# Antibody variants against archaeal Cas2

The target is the archaeal CRISPR-associated endoribonuclease Cas2: MYIILVYDVDEKRVSKVNKFLKRYLLWRQNSVFEGEITDKLLENMISGVNKILKDQDSLIIYKFKVKSYIENIILGNDKGNTDNVI

The starting antibody Fv, with each chain numbered sequentially: VH: EVQLVESGGGLVQPGGSLRLSCAASGFTLSFYIMNWVRQAPGKGLEWVGEIKDKKNSYTTHYAESVKGRFTISRDDSKNSLYLQMNSLKTEDTAVYYCARGEYGNIEVYGAEGPLDPWGQGTTVTVSS VL: DIVMTQTPLSLSVTPGQPASISCKSSQSLLDSNGFTLLNWVLQKPGQSPQRLIYEVSNRASGVPDRFSGSGSGTDFTLKISRVEAEDVGVYYCMQYLKYPTFGQGTKLEIK

Backbone model:
């Protein structure tokens, strides 16, 4: 499956969340990650990130069966271009 | 080990009330939407309702057959789920299961498939 | 409500033989993100229900590979390639596109 992950966390936890998510997904831009993931890896990622999150934090996952369900429209700088990831 | 254990079932007359409990262990209840499902004797499974997590303001939803008579609540500090059943009818006779739903503390679009795991069930008999 | 219809309602199988269970939904179970929101649940004698197959064809943890799910839209099939004695029980299809609804169940018995 393909996912887009967006989060809004306290400044003191932002770096930890970012570093953790880089183990599973490709950085897109500030607080946005995406990539292919299996059900097992998704479960492991959610379990791990839940150890960092607090009640005031927000994390949203959009799941798609395949990447082709997503059409990107990019305005301005494409900070974390994932098109060239091998 | 992830477990759900229901209790509080018994015999009650029509029009009576009963409160069921579900104790969770091996996982953090506060992360999840929780469900009740029932099974009448010799019949199939029927979803009863859900209660969402704290981030979703503990919002509840019910099957039409129980709406207005049943109330789901939870106590995350006790890792416990409850079903208050009022104005009981003979058709409410069933085994009642609690079942774990989706994550609620993380908003996930594109659902994974709720209702895993299930508890062992507790039996409610409504008869005169 | 989304109505789920199973056939057959009862199935008696000689050990080692295949079994097939059909499930039809009253509307497509395909969501806007490409997932088909159909599970299979097994209730063994004297036990609580347990998830067997999720999202049409994915086996739950610990489910033997002799179980396979298939289908799309409104038509779904659960297959057991070689039935074993431990496979006895009632099989339910379940949709979760909306609040869950279940098929009537298919009782699998050994001849």
């Amino acid at each position: 499956m393909y996912i887009i992950l967006v989060y809004d966390v306290d400044e003191k936890r932002v770096s930890k969340v970012n570093k953790f998510l880089k183990r599973y997904l490709l950085w897109r831009q500030n607080s946005v990650f995406e990539g292919e993931i299996t059900d097992k890896l998704l479960e492991n990622m959610i379990s791990g990130v839940n150890k960092i999150l607090k009640d005031q934090d927000s994390l949203i996952i959009y799941k798609f069966k395949v990447k082709s369900y997503i059409e990107n429209i990019i305005l301005g700088n494409d900070k974390g271009n994932t098109d060239n990831v091998i | 080990e992830v477990q759900l254990v229901e209790s509080g079932g018994g015999l009650v007359q029509p029009g009576g009330s009963l409160r069921l409990s579900c104790a969770a262990s091996g996982f953090t209840l506060s992360f999840y939407i929780m469900n009740w499902v029932r099974q009448a004797p010799g019949k199939g499974l029927e979803w009863v309702g859900e209660i969402k997590d704290k981030k979703n303001s503990y919002t509840t939803h019910y099957a039409e057959s129980v709406k207005g008579r049943f109330t789901i609540s939870r106590d995350d500090s006790k890792n416990s789920l409850y079903l208050q059943m009022n104005s009981l009818k003979t058709e409410d006779t069933a085994v009642y299961y609690c079942a774990r739903g989706e994550y609620g503390n993380i908003e996930v679009y594109g659902a994974e498939g709720p209702l895993d795991p299930w508890g062992q069930g507790t039996t409610v008999t409504v008869s005169s | 409500d989304i109505v789920m219809t199973q056939t057959p309602l009862s199935l008696s199988v000689t050990p080692g033989q295949p079994a097939s269970i059909s499930c039809k939904s009253s509307q497509s179970l395909l969501d806007s993100n490409g997932f088909t929101l159909l599970n299979w649940v097994l209730q063994k004698p004297g036990q609580s229900p347990q998830r067997l197959i999720y999202e049409v064809s994915n086996r739950a943890s610990g489910v033997p590979d002799r179980f396979s799910g298939s289908g799309s839209g409104t038509d779904f099939t659960l297959k057991i390639s070689r039935v074993e004695a431990e496979d006895v029980g009632v099989y339910y299809c379940m949709q979760y596109l909306k609040y869950p609804t279940f098929g009537q169940g298919t009782k699998l018995e050994i001849k």

All structures and binding effects described here are inferred by computation, not observed.

1. What happens with light-chain Asn33Glu, Gly34Tyr and Phe35Leu? In this CDR-L1 stretch, Asn33 hydrogen-bonds to the backbone of target Lys63 and Lys65, Gly34 grazes Lys65 and Tyr69, and Phe35 rests against Met1, Lys63, Phe64 and Lys65. Result: the variant is far inferior to the start by the score. It has no reliable pose. Losing the ring or the amide's hydrogen bond may matter, but the swaps cannot be judged separately.

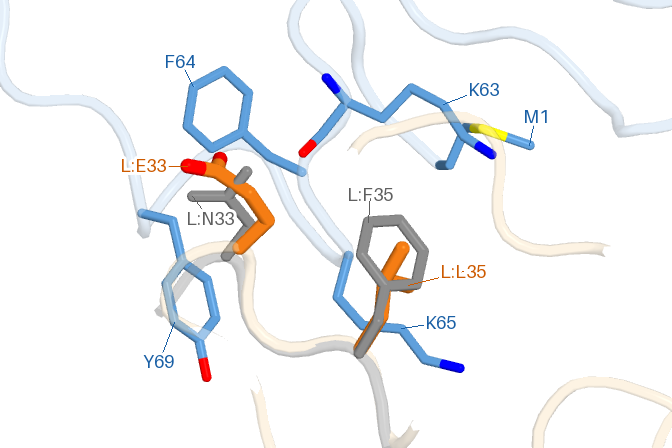
Light-chain Phe35Leu and Asn33Glu are overlaid on the earlier pose near target Met1, Lys63, Phe64 and Lys65, with old side chains gray, new ones orange and target residues blue. Dashes in these pictures mark polar contacts in a single prediction; some don't hold up in repeat predictions, and the text doesn't count them.

2. How does heavy-chain Tyr103Gly fare? This CDR-H3 tyrosine leans on Ile46 in a target helix. Result: by the score, it is inferior to the start. The model cannot place the variant with confidence. Glycine has no side chain, so it probably leaves the hydrophobic Ile46 less well covered.

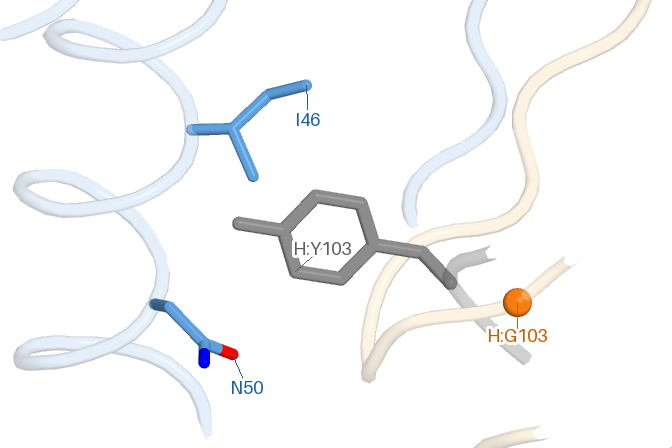
Heavy-chain Tyr103Gly is shown with target Ile46 and Asn50.

3. What about heavy-chain Phe31Tyr and Asn105His with light-chain Phe35Gln? Phe31 in CDR-H1 touches target Asn50, Asn105 in CDR-H3 hydrogen-bonds to that same residue, and Phe35 covers the patch around target Phe64. Result: this combination scores as far inferior to the start. No dependable pose emerges. Polar glutamine may be a poor substitute for a ring, and histidine may disturb the hydrogen bond.

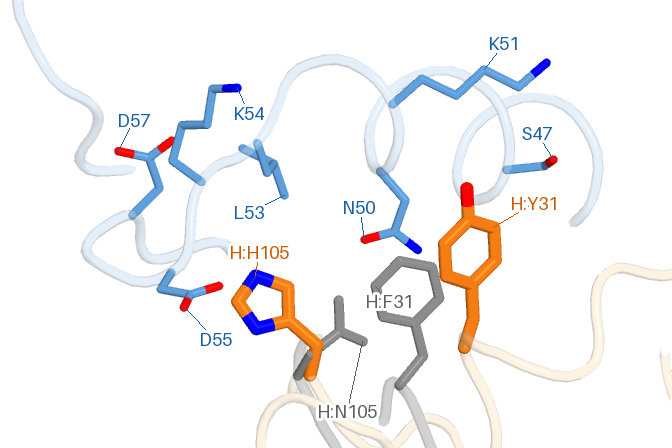
Heavy-chain Asn105His and Phe31Tyr appear near target Ser47, Asn50, Leu53 and Asp55.

4. What does heavy-chain Glu107Thr do? Glu107 in CDR-H3 pairs its backbone with Leu59 and Ile61 of a target strand and lies against Ile60. Result: the variant is superior by the score and becomes the current lead. Threonine makes the same contacts, so these do not explain the gain. Its beta-branched side chain favors extended backbones, which may steady the strand pairing.

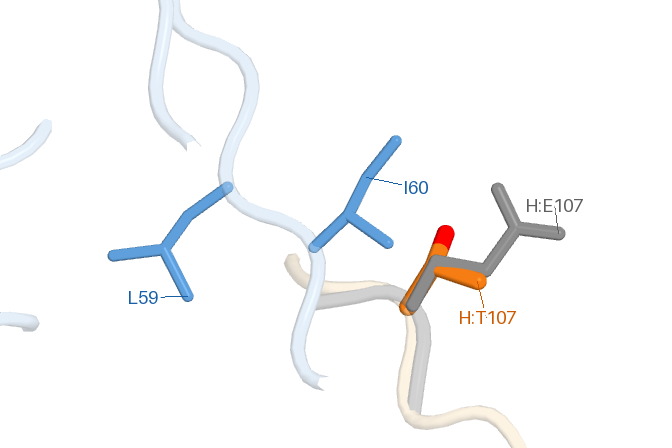
Heavy-chain Glu107Thr sits beside target Leu59 and Ile60.

5. How do heavy-chain Phe31Tyr and Ala111Gly fare with light-chain Lys98Ser? Phe31 meets target Asn50, while Ala111 in CDR-H3 and Lys98 in CDR-L3 make no lasting target contact. Result: superior by the score, this variant takes over as the current lead, carrying Thr107 with it. Tyr31 still rests on Asn50, Gly111 brushes target Lys63, and Ser98 remains unengaged. Glycine may give the loop room, though no single swap can take the credit.

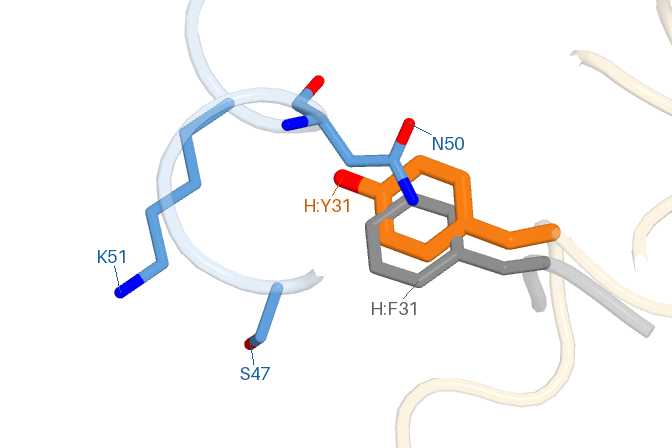
Heavy-chain Phe31Tyr is drawn with target Ser47, Asn50 and Lys51.

6. What follows from heavy-chain Pro114Gly? This CDR-H3 proline has no regular contact with the target. Result: the swap is superior by the score and joins the current lead. Gly114 has no such contact either, but heavy-chain Tyr103 now touches and hydrogen-bonds to target Glu43. Light-chain Asn33 regains its bond to the backbone of target Lys63, while light-chain Asn58 loses one to Lys65. Removing proline's rigid ring plausibly lets the loop settle differently.

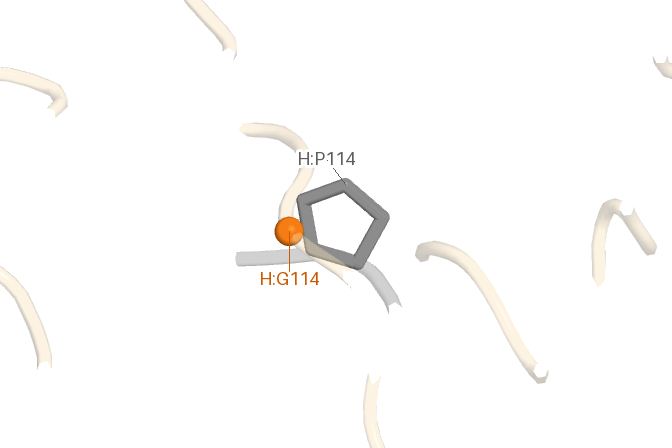
Heavy-chain Pro114Gly is shown with the old binder overlaid on the new pose and no target residue in range.

7. What do heavy-chain Ile106Leu, Thr107Met and Tyr109Ile change? Ile106 nestles against target Ile46 and Leu59, and Thr107 pairs with the target strand. Tyr109 continues that pairing at Ile61 and Lys63 while lying across Ile60 and Tyr62. Result: the score rates the variant inferior to the current lead. The backbone bonds survive and Leu106 keeps the same partners, but Ile109 misses Ile60 and heavy-chain Tyr103 leaves target Glu43. The shorter reach at position 109 is one possible cause.

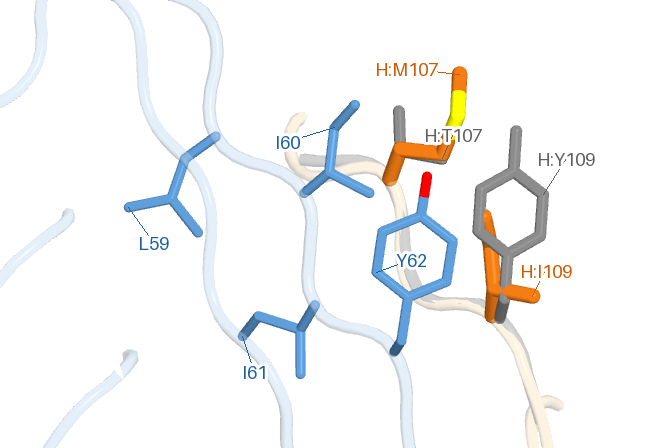
Heavy-chain Tyr109Ile and Thr107Met face target Leu59, Ile60, Ile61 and Tyr62.

8. What if heavy-chain Tyr31Phe, Thr107Glu and Gly111Ala restore those starting residues? In the current lead, Tyr31 touches target Asn50 and hydrogen-bonds to its backbone, Thr107 pairs with Leu59 and Ile61, and Gly111 skims Lys63. Result: the variant is far inferior by the score. Its placement is uncertain. The drop fits the earlier preference for threonine over glutamate, although losing tyrosine's hydroxyl or glycine's flexibility may contribute.

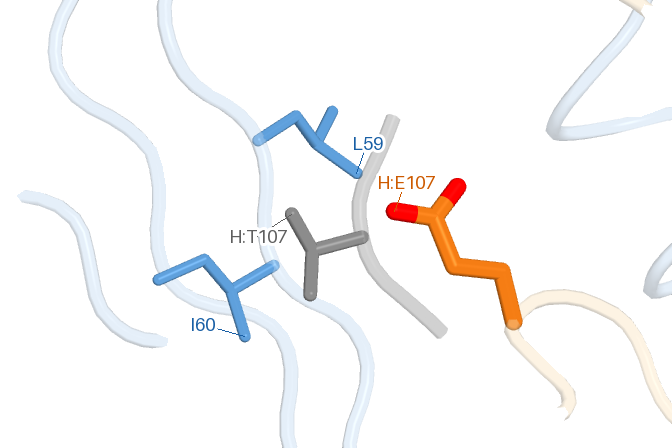
Heavy-chain Thr107Glu is overlaid on the earlier pose beside target Leu59 and Ile60.

9. How does heavy-chain Lys54Pro combine with light-chain Ser32Asp and Gly34Glu? Lys54 in CDR-H2 forms a salt bridge with target Asp55. Ser32 and Gly34 lightly touch target Tyr69, and Gly34 also grazes Lys65. Result: by the score, the combination is greatly inferior. None of the new residues holds a target contact, and the bonds from heavy-chain Tyr103 to target Glu43 and from light-chain Asn33 to target Lys63 disappear. Proline cannot form a salt bridge, and the added acids may unsettle CDR-L1.

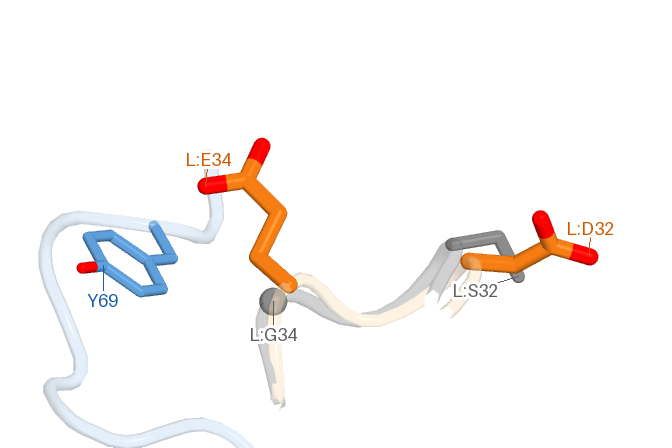
Light-chain Gly34Glu and Ser32Asp appear near target Tyr69, with the old binder overlaid on the new pose.

10. What is the effect of heavy-chain Gly110Glu? This CDR-H3 glycine only just reaches target Lys63. Result: the swap proves far inferior by the score. There is no trustworthy pose to inspect. Glutamate may be too bulky here, or its charge may be repelled by nearby target Asp39 and Glu43.

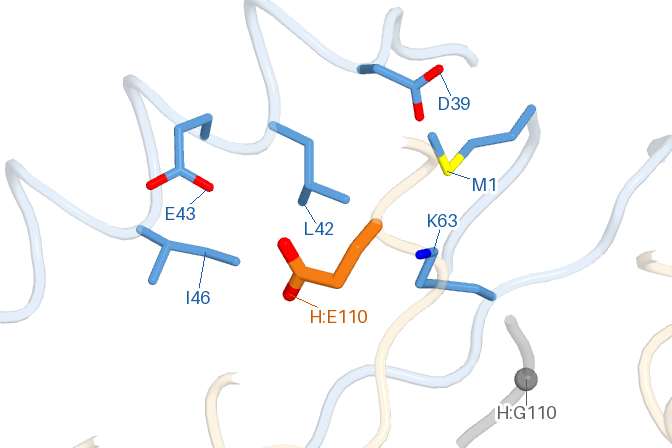
Heavy-chain Gly110Glu is overlaid on the earlier pose among target Asp39, Leu42, Glu43, Ile46 and Lys63.

11. Where does heavy-chain Lys55Asn land? Lys55 in CDR-H2 hydrogen-bonds to the backbone of target Asp57. Result: the variant is about level by the score, and the current lead keeps lysine. The pose shifts, with Asn55 bonding to the backbone of target Asn50, Leu53 and Asp55. Heavy-chain Asn105 and Ile106 gain contacts, but heavy-chain Lys54 loses its salt bridge and Tyr103 parts from target Glu43. The gains and losses seem to cancel.

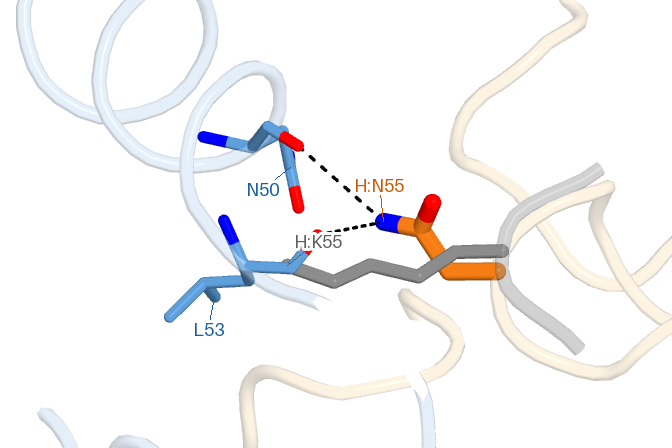
Heavy-chain Lys55Asn appears with target Asn50 and Leu53, with the old binder overlaid on the new pose.

12. What comes of heavy-chain Tyr31Ser, Ile106Val and Thr107Ser? Tyr31 holds target Asn50, Ile106 meets Ile46 and Leu59, and Thr107 rests on Ile60 while pairing with Leu59 and Ile61. Result: this set is far inferior by the score. Ser31 loses touch, Val106 merely brushes Leu59, and Ser107 keeps only its backbone pairing with Ile61. Polar contacts from heavy-chain Lys54, Lys55 and Tyr103 also go. Shrinking these side chains together probably leaves the interface underfilled.

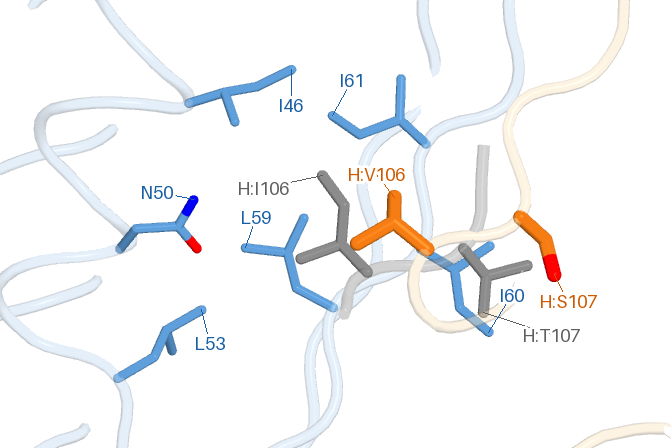
Heavy-chain Thr107Ser and Ile106Val are shown with target Ile46, Leu59, Ile60 and Ile61.

13. How do heavy-chain Thr107Met and Gly111Tyr do alongside light-chain Gly34Asn? Thr107 runs along the target strand, Gly111 grazes target Lys63, and Gly34 skims Lys65 and Tyr69. Result: the score marks the variant as much inferior. No pose is convincing. Methionine preserves the strand pairing in variant 7, so crowding at a former glycine is a reasonable suspicion, though nothing isolates it.

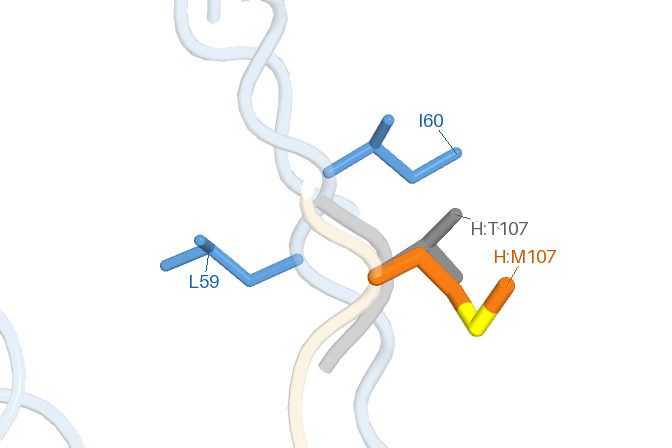
Heavy-chain Thr107Met lies next to target Leu59 and Ile60.

14. What does light-chain Phe35Ser do? The phenylalanine ring sits against target Met1, Lys63, Phe64 and Lys65. Result: the variant is inferior by the score. Ser35 has no persistent contact, and neighboring Asn33 loses its bond to target Lys63. The heavy-chain Lys54 salt bridge and Tyr103's packing against target Glu43 vanish too. Serine is probably too small and polar to cover this patch.

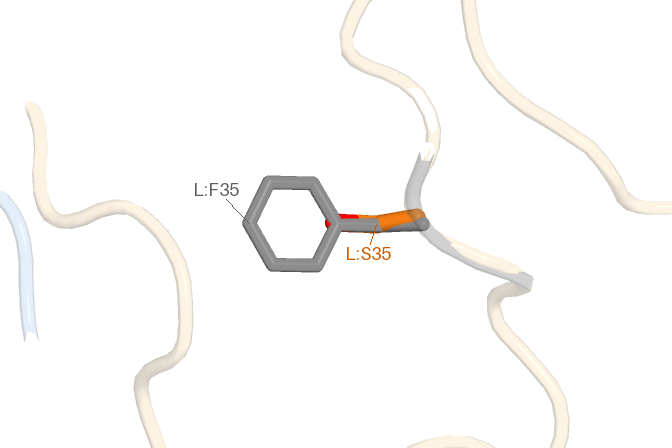
Light-chain Phe35Ser is shown with the old binder overlaid on the new pose and no target residue in range.

15. How does heavy-chain Asn105His behave alone? Asn105 hydrogen-bonds to target Asn50. Result: it is far inferior to the current lead by the score. His105 only grazes target Asn50 and Asp55. Heavy-chain Ile106 picks up target Leu53 and Ile61, but the same chain's Tyr31 and Tyr103 lose packing and Lys54 loses its salt bridge. The larger ring likely cannot reproduce the amide's bonding geometry.

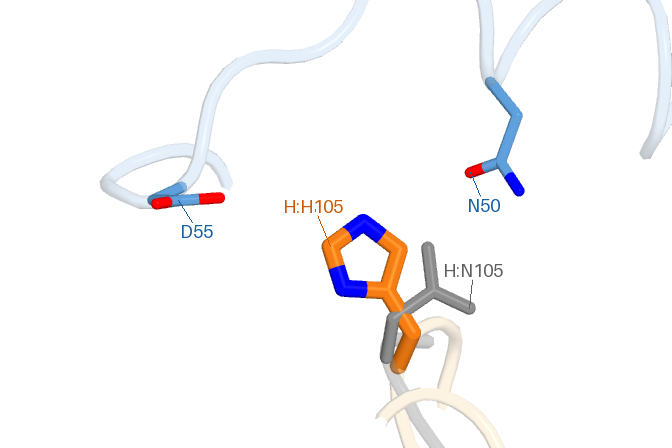
Heavy-chain Asn105His is drawn with target Asn50 and Asp55.

The best design overall is variant 6, which is far superior to the start by the score and has a confidently predicted interface. It carries heavy-chain Phe31Tyr, Glu107Thr, Ala111Gly and Pro114Gly, plus light-chain Lys98Ser.

Its sequence is: VH: EVQLVESGGGLVQPGGSLRLSCAASGFTLSYYIMNWVRQAPGKGLEWVGEIKDKKNSYTTHYAESVKGRFTISRDDSKNSLYLQMNSLKTEDTAVYYCARGEYGNITVYGGEGGLDPWGQGTTVTVSS VL: DIVMTQTPLSLSVTPGQPASISCKSSQSLLDSNGFTLLNWVLQKPGQSPQRLIYEVSNRASGVPDRFSGSGSGTDFTLKISRVEAEDVGVYYCMQYLSYPTFGQGTKLEIK

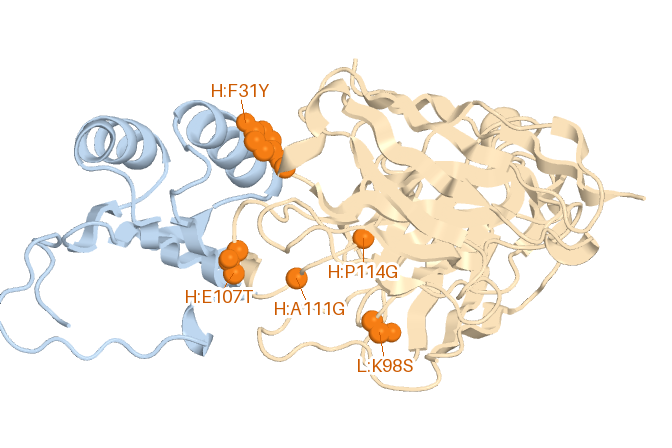
The final complex shows the target in pale blue, the binder in pale orange, and side chains that differ from the start as orange spheres.

Against this target, the predictions favor a heavy-chain CDR-H3 that pairs its backbone with the target strand from Leu59 to Lys63. They prefer threonine at 107, flanked by a full-sized hydrophobic residue at 106 and probably an aromatic one at 109. Along the target helix, they favor heavy-chain Tyr103 against Glu43 and Ile46, with the compact amide of Asn105 and the ring of Tyr31 meeting Asn50. Heavy-chain position 114 does better with glycine than proline, and 55 accepts lysine or asparagine.

Around this core, the favored design sets the ring of light-chain Phe35 on the patch near target Phe64, with Asn33 bonding to the target backbone. Heavy-chain Lys54 and light-chain Glu55 offer opposite charges to target Asp55 and Lys65, respectively, and light-chain Tyr54 hydrogen-bonds to target Asp39.

The predictions argue against stripping the rings from heavy-chain 103 or light-chain 35, and against histidine at heavy-chain 105 or glutamate at 110. They also disfavor shrinking several contact residues at once. Larger residues at heavy-chain 111 and light-chain 34 look risky too, although that evidence comes only from combined swaps.